# Tuning a nanobody against a PepSY-like domain

The surface this nanobody covers is built mostly from β-strands, with neighboring loops and the edge of a helix. Acidic side chains lie across it, mixed with greasy, aromatic and a few basic ones. It belongs to a PepSY-like domain-containing protein from Bacteroides acidifaciens.

Target sequence: MEVDVEDEGRYAGYTEVDIIHERFGKEVLFNKNGEWVLTSWEVHFSTLPEPVKNRINDTYPGQVDDDDVEYVEEATGCTYYLIDIENSKQDVKISADGQILN

Starting nanobody: QVQLQESGGGLVQPGGSLRLSCAASGSVVDFDSVGWYRQAPGKQREQVATITSRGRTYYADSVKGRFTISRDNAKNTVYLQMNSLKPEDTAVYYCNAVLVITPYEPEGSWGQGTQVTVSS

A model of the two together, with the target as the first chain:
């Protein structure tokens, strides 16, 4: 278990806990009050639901590597894939049904 | 298909050291992580140490400071250096390589295991 405090970005002052759980390398994020915010872990793009792969390949052809995806579970119950797009400052949030959420 | 072969187990006295090896055979692959897990009789298998493709390491609290995981990419081999061994470390040690991470589970290969026994 590794623990870090975020020092920049929208999560500044939040606590990140890195663990191995069910063989996933998970990142667990807590706010300043110690409340759980989200958990995320890498998944491979090639294994994502077809609606997601189709939308991303249509919108950003050739701009996503297989290891550029995280799956996110928020405390609110919201889940999505966070995809790093080559040559973009912002990641894309996309639901399993292929809806871009940003 | 990655095949994994553990070696280096054996009988050792408390306070002793062993070095486990997990050699990958077959195709050369980019793994996301390789981990050592152990299972003592009557207990669930537990994570011991993990090394990622980028070199980040994770350790169970019970082994921190005593065990070191490392990797030799030229030999497709991951090592577990176990120092200051205790009777509680007695278990079958398995290596696991994660090759593909699906939304539901990491997929990959397990070795057959190597016995470590720490006894007077």
């Amino acid at each position: 278990m590794e623990v870090d405090v975020e020092d920049e970005g929208r999560y500044a002052g939040y606590t990140e806990v890195d663990i191995i759980h069910e063989r996933f390398g998970k990142e667990v994020l807590f706010n300043k009050n110690g409340e759980w915010v989200l958990t995320s872990w890498e998944v491979h793009f090639s294994t994502l639901p077809e609606p997601v792969k189709n939308r991303i390949n249509d919108t950003y052809p050739g701009q996503v590597d297989d290891d550029d995806v995280e799956y996110v579970e928020e405390a609110t119950g919201c889940t999505y894939y966070l995809i790093d797009i080559e040559n973009s400052k912002q990641d894309v949030k996309i639901s399993a049904d292929g809806q871009i959420l940003n | 298909q990655v095949q994994l072969q553990e070696s280096g187990g054996g009988l050792v006295q408390p306070g002793g050291s062993l070095r486990l090896s997990c050699a990958a055979s077959g195709s050369v692959v980019d793994f996301d992580s390789v981990g050592w897990y152990r299972q003592a009789p009557g207990k669930q298998r537990e994570q011991v140490a993990t090394i990622t493709s980028r070199g980040r390491t994770y350790y169970a609290d019970s082994v921190k400071g005593r065990f070191t995981i490392s990797r030799d990419n030229a030999k497709n081999t991951v090592y577990l250096q176990m120092n200051s061994l205790k009777p509680e470390d007695t278990a079958v040690y398995y290596c696991n390589a994660v090759l593909v991470i699906t939304p539901y589970e990491p997929e990959g290969s397990w070795g057959q295991g190597t016995q470590v026994t720490v006894s007077s």

Both chains are numbered sequentially, with no antibody numbering scheme. Each variant is made from the running best and compared with it. Every structure and binding effect here is a model's prediction, and none is an experimental finding.

## 1. P106G

The binder's P106, in CDR3, rests against the target's R23 and F24, and its backbone hydrogen-bonds to R23. Predicted affinity for the P106G variant goes down, so the starting design stays. The model cannot place this variant reliably. Glycine probably gives up the side-chain contact while making the loop floppier.

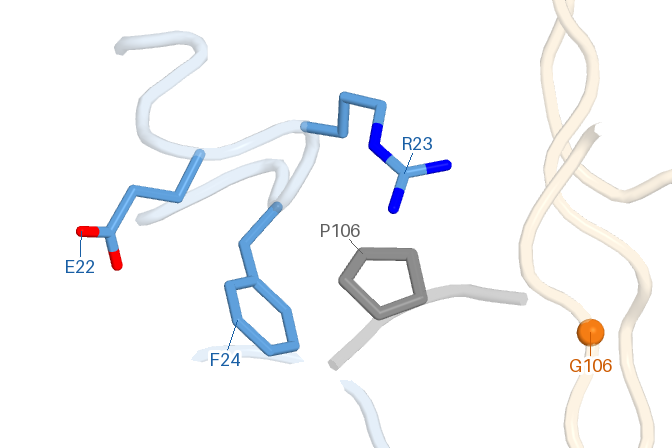
P106G overlaid on the earlier pose near target E22, R23 and F24, with the old side chain gray, the new one orange and target residues blue. In every panel, a dashed line is a polar contact in that particular model; the description keeps to bonds found in a majority of the models.

## 2. F31L/D32Y/Y104H/P106V

In CDR1, F31 has no steady contact, and D32 sits near the like-charged target E42. In CDR3, Y104 grazes target F24, while P106 meets R23 and F24. Should these mutations be adopted, the target is expected to be held more tightly, and the variant becomes the running best.

The pose shifts. L31 reaches target H44, V106 lies against F24, and neither Y32 nor H104 finds a steady partner. Binder R54 gains a salt bridge to target E42, although I101 loses its contacts with F24 and E42. Removing an acid near E42 plausibly helps, but no mutation can be credited alone.

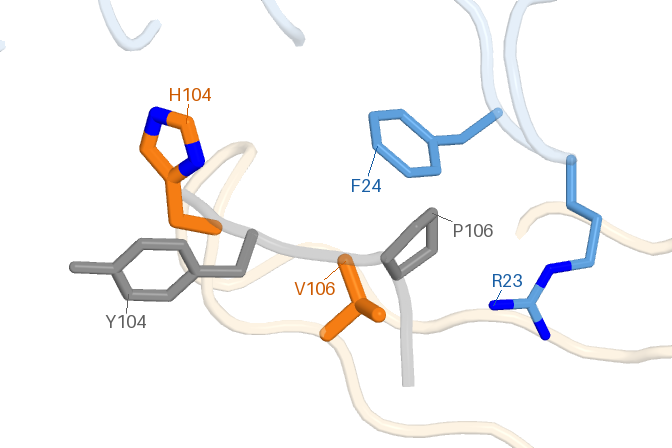
P106V and Y104H near target R23 and F24, with the old binder overlaid on the new pose.

## 3. T50G/N96W

T50 in CDR2 leans on the target's I20, and N96 in CDR3 just brushes its R23. The variant's predicted grip is far looser than before, and it is dropped. With no dependable pose, the cause is uncertain: glycine may leave a gap beside I20, or tryptophan may crowd R23.

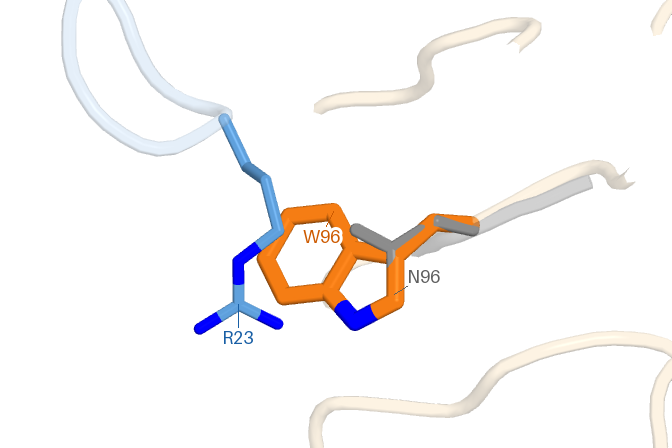
N96W overlaid on the earlier pose beside target R23.

## 4. T50S/T57N/I101D

T50 contacts target I20, while T57 in CDR2 skims target E2 and I101 in CDR3 skims V43 and T47. The computed outcome for engagement of the target is a large loss, with no trustworthy pose. Serine lacks the threonine methyl that may fit against I20, and aspartate brings negative charge to an acidic target. Either could contribute.

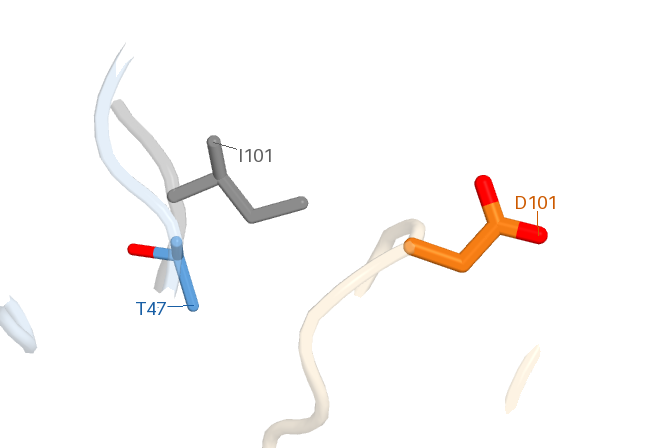
I101D overlaid on the earlier pose beside target T47.

## 5. V100L

V100, in CDR3, sits against the target's F24. With V100L, this binder is predicted to grip the target worse, so valine stays. The model is unsure of the pose. Both residues are hydrophobic, which points to shape: the shorter, β-branched valine may fit the site or support the loop better.

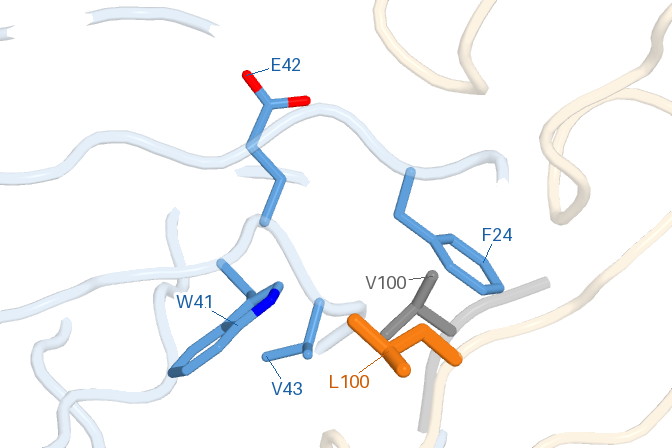
V100L among target F24, W41, E42 and V43.

## 6. S53R/R54K/Y58F/V100L

In CDR2, S53 grazes target H44. R54 forms a salt bridge with target E42 and hydrogen-bonds to the backbone of V43, D67 and V69. Y58 covers target D18, I19 and I20, and V100 touches F24.

Set against the running best, this variant is modelled as a much weaker binder and has no settled pose. V100L is already unfavorable alone, and lysine may not reproduce arginine's spread of hydrogen bonds. The other mutations cannot be judged from this result.

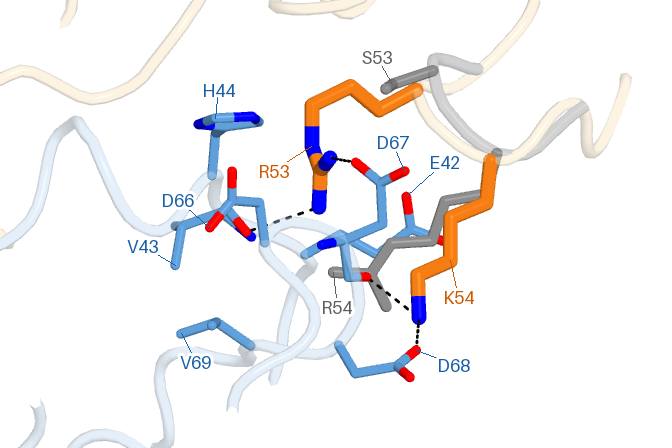
R54K and S53R near target E42, H44 and D66 to V69.

## 7. L31F/S53D/R54E/V98I

L31 contacts the target's H44, which S53 only brushes. R54 engages target E42 and D67, and V98 in CDR3 lies against R23 and F24. Predicted affinity falls sharply, and no reliable pose emerges. Repulsion is the likeliest reason, since the variant points new acids at an acidic patch and removes the salt bridge to E42.

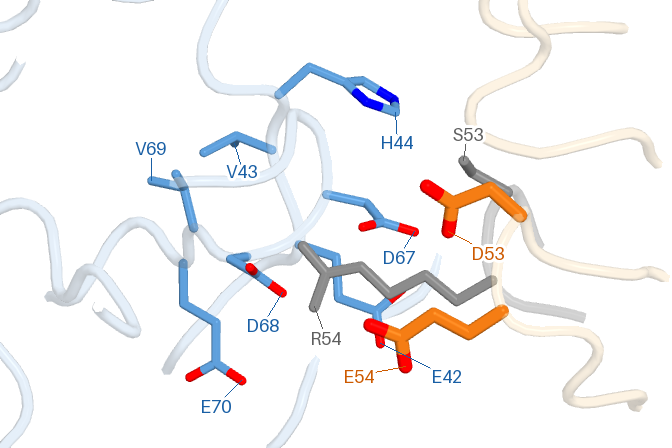
R54E and S53D overlaid on the earlier pose near target E42, H44, D67 and D68.

## 8. L31R/R56Q/Y58I

L31 touches target H44, R56 in CDR2 pairs with target D18, and Y58 spans D18 to I20. With these mutations the target is expected to be held far more weakly, and the pose is uncertain. Glutamine cannot form the salt bridge, and isoleucine lacks tyrosine's broad ring, so the hold around target D18 may suffer on both sides.

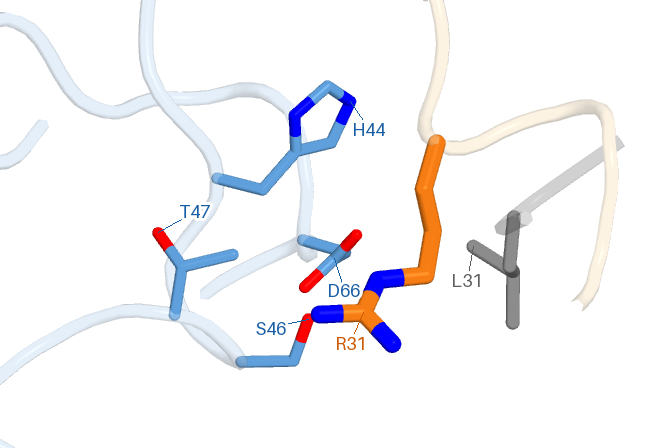
L31R near target H44, S46, T47 and D66.

## 9. R56K

Here the only change is to R56, the salt-bridge partner of the target's D18. The R56K variant's modelled grip is tighter than before, making it the running best.

K56 rests against target D18 and forms salt bridges with both D18 and E27. Lysine's compact, flexible tip probably suits the space between these acids. Farther away, binder P103 and H104 pick up contacts with target W41.

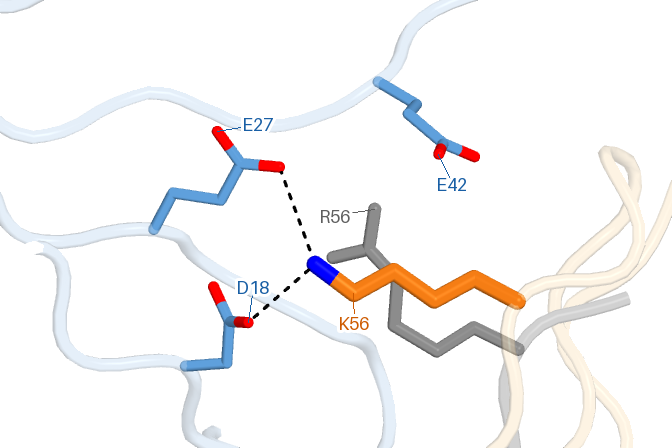
R56K with target D18, E27 and E42.

## 10. S53R/N96S/V98Y

S53 lightly touches target E42 and H44. N96 hydrogen-bonds to target R23, and V98 sits against the same arginine. The predicted outcome for engagement is an improvement, and all three mutations carry forward.

R53 now lies against target H44 and hydrogen-bonds to it. S96 keeps the bond to R23, and Y98 bonds to that residue's backbone. Binder Y37 and Q47 also reach R23, while L31 loses its hydrogen bond to H44. The longer polar side chains may reach partners that serine and valine cannot, though their separate effects are unknown.

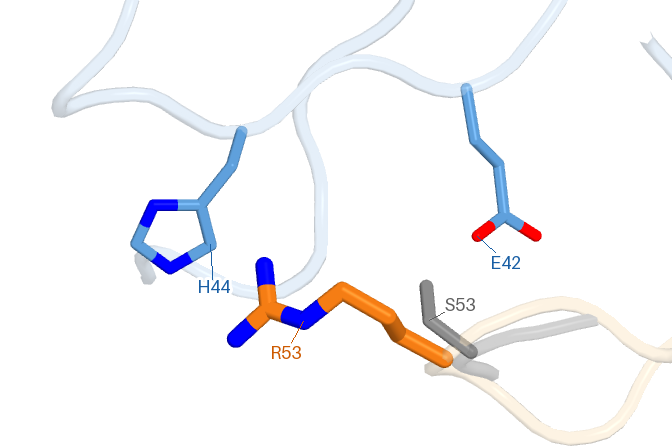
S53R beside target E42 and H44.

## 11. Y98F/I101S/T102W

Y98 bonds to the backbone of target R23, while I101 and T102 make only glancing contact with T47 and F24, respectively. This binder is predicted to grip the target much worse, and it is set aside.

Without the hydroxyl, F98 scarcely reaches R23. S101 hydrogen-bonds to target T47 and W102 meets W41 and Y71, but binder P103 loses its contacts with W41, Y71 and Y81. The tryptophan seems to displace the proline, so the new contacts may come at the expense of better ones.

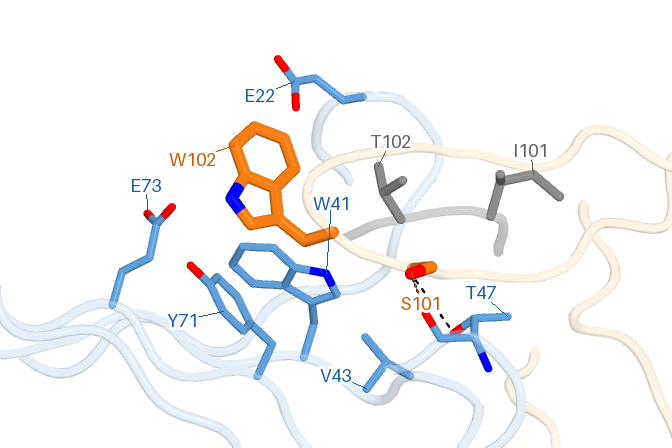
T102W and I101S near target W41, V43, T47 and Y71.

## 12. K56Y/Y58N

K56 bridges the target's D18 and E27. Y58 lies across target D18, I20, G25 and K26 and hydrogen-bonds to E27. Compared with the running best, this variant is a far weaker binder by prediction, and the model cannot dock it with confidence. Losing both the positive charge and the ring at 58 probably undoes this part of the interface.

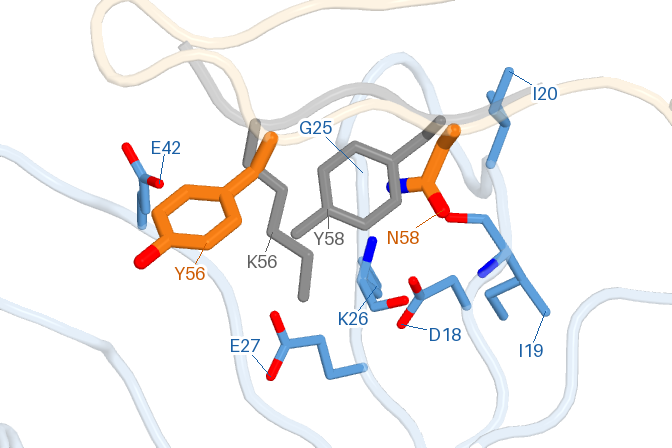
Y58N and K56Y overlaid on the earlier pose near target D18, I20, K26 and E27.

## 13. T52K/Y58E/V106L

T52 in CDR2 hydrogen-bonds to target E42, Y58 sits by D18, I20 and E27, and V106 touches R23 and F24. Computed affinity drops steeply, again without a reliable pose. Glutamate at 58 would face the target's acids, a plausible source of repulsion. The longer side chains at 52 and 106 may also fit poorly.

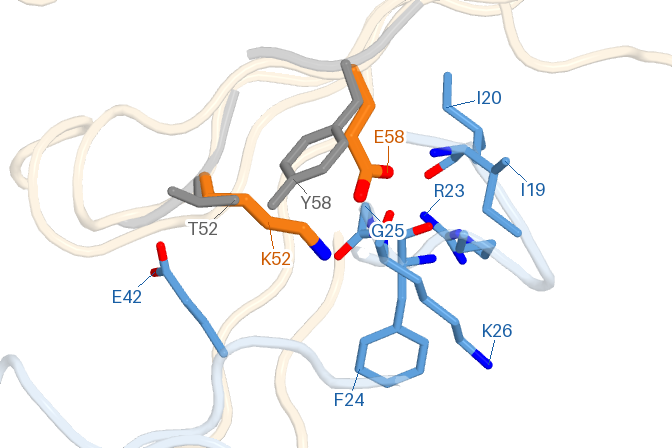
Y58E and T52K overlaid on the earlier pose near target I20, G25, K26 and E42.

## 14. R53S/Y58F/Y98L/V100L

R53 bonds to target H44, Y58 to E27 and Y98 to the backbone of R23, while V100 nestles against F24 and V43. Should this set be adopted, the target is predicted to be held much more weakly, so it goes no further.

The pose moves. S53 bonds to target E42 instead, and L100 reaches W41. F58 and L98 keep nonpolar contacts but lose the tyrosines' hydrogen bonds, and binder Y37 and Q47 let go of target R23. Those losses may matter, though V100L is a liability even alone.

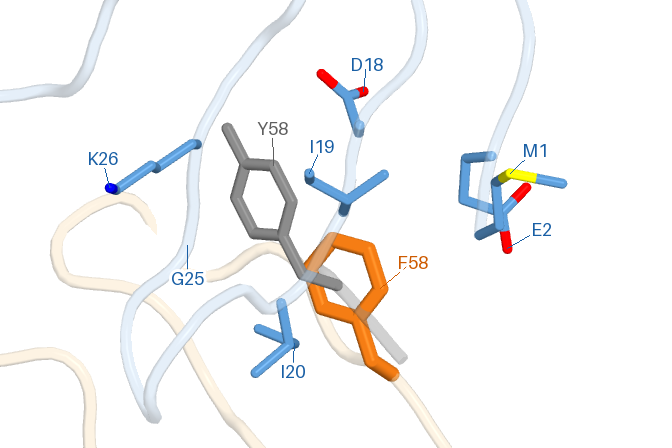
Y58F near target D18, I19, I20, G25 and K26.

## 15. R54K/P103I

R54 contacts target E42 and D67 and forms salt bridges with D68 and E70. P103, in CDR3, sits against target Y71 and Y81, with a backbone bond to W41. The variant's expected grip is far looser than before.

K54 keeps target D67 and D68 but loses E42 and E70. I103 retains proline's contacts and adds V43, while binder H104 leaves W41. Arginine's wider reach and proline's rigidity could each be important.

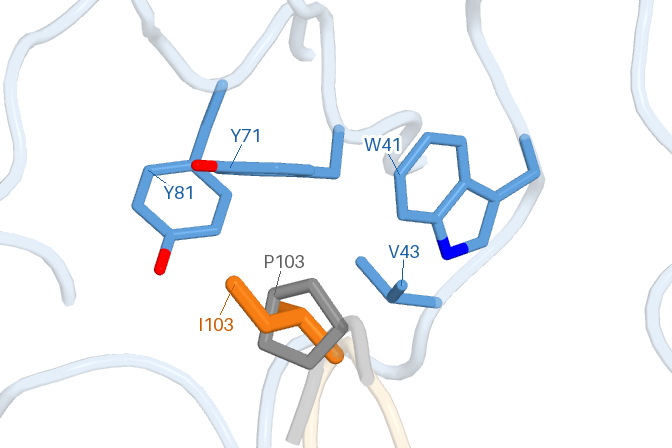
P103I among target W41, V43, Y71 and Y81.

## 16. E105S/G108D

Both positions lie in CDR3, where E105 grazes the target's F24 and G108 has no steady contact. The modelled outcome for engagement is an improvement, and this variant becomes the running best.

D108 forms a salt bridge with target R23, while S105 still only grazes F24. Binder P103 gains contact with V43, and V106 loses R23. In effect, a negative charge moves to where it has a positive partner, which probably helps, although neither mutation is tested alone.

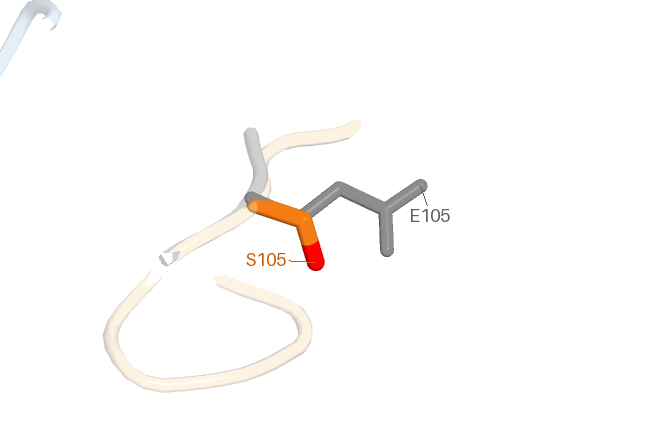
E105S, with no target residue close enough to be drawn.

## 17. Y59H

Y59, in CDR2, makes only faint contact with target I20. With Y59H, the binder is predicted to grip the target about the same, and the running best keeps its tyrosine. H59 is just as peripheral, which likely explains the indifference.

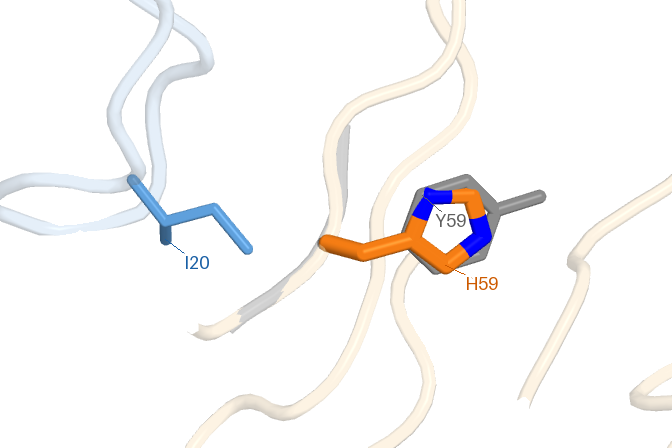
Y59H beside target I20.

## 18. Y58W/I101E/D108S

Y58 covers target I20 and its neighbors and bonds to E27, I101 skims T47, and D108 pairs with R23. Against the running best, this is predicted to be a much weaker binder, with no dependable pose. Tryptophan may be too bulky at 58. The variant also reverses the logic of variant 16, removing a paired acid and adding one with no evident partner.

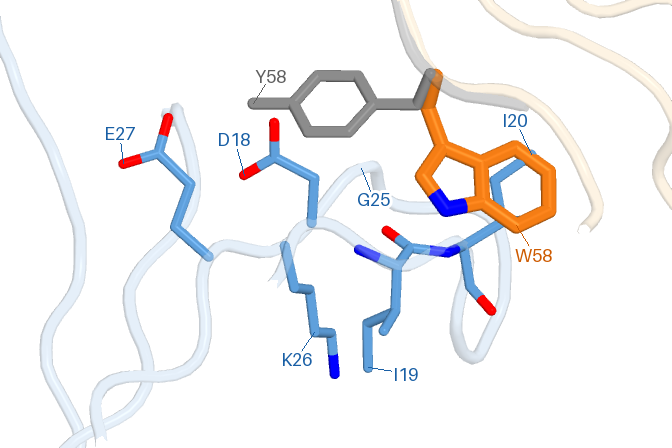
Y58W overlaid on the earlier pose near target D18, I20, K26 and E27.

## What this target wants

The best design is variant 16, which carries F31L/D32Y/S53R/R56K/N96S/V98Y/Y104H/E105S/P106V/G108D. It is predicted to bind far better than the start, and its interface is modelled with confidence.

Final sequence: QVQLQESGGGLVQPGGSLRLSCAASGSVVDLYSVGWYRQAPGKQREQVATITRRGKTYYADSVKGRFTISRDNAKNTVYLQMNSLKPEDTAVYYCSAYLVITPHSVEDSWGQGTQVTVSS

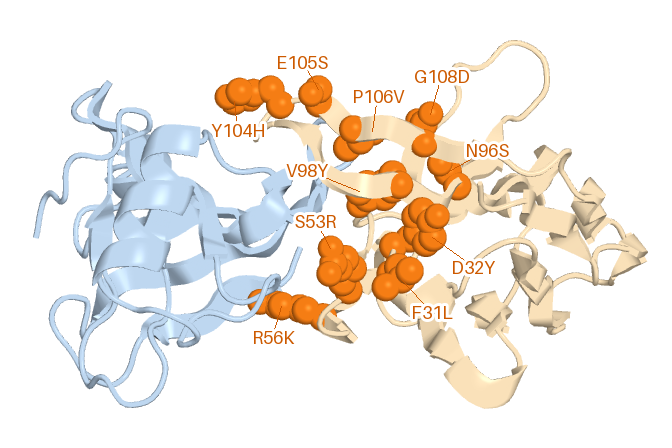
The whole final complex, with the target pale blue, the binder pale orange and side chains that differ from the start as orange spheres.

The predictions favor a positively charged CDR2 facing the target's acids. In the final model, binder K56 bridges D18 and E27, R53 pairs with D66 and D67, and R54 lies against E42 and D67. Lysine beats arginine at 56, whereas both variants with lysine at 54 do poorly. Threonines at 50 and 52 meet target I20 and E42. At 58, tyrosine supplies a ring for I20 and a hydroxyl for E27, and every replacement fares badly, though always alongside other mutations.

In CDR3, the predictions favor compact nonpolar side chains: V100 and V106 against target F24, and P103 among W41, V43, Y71 and Y81. Target R23 calls for polar partners, with Y98 and framework Q47 bonding to its backbone and D108 answering its charge.

The predictions argue most directly against leucine at 100 and glycine at 106. Combined mutations also caution against acids at 53, 54, 58 or 101, tryptophan at 96 or 102, and removing the hydroxyl at 58 or 98.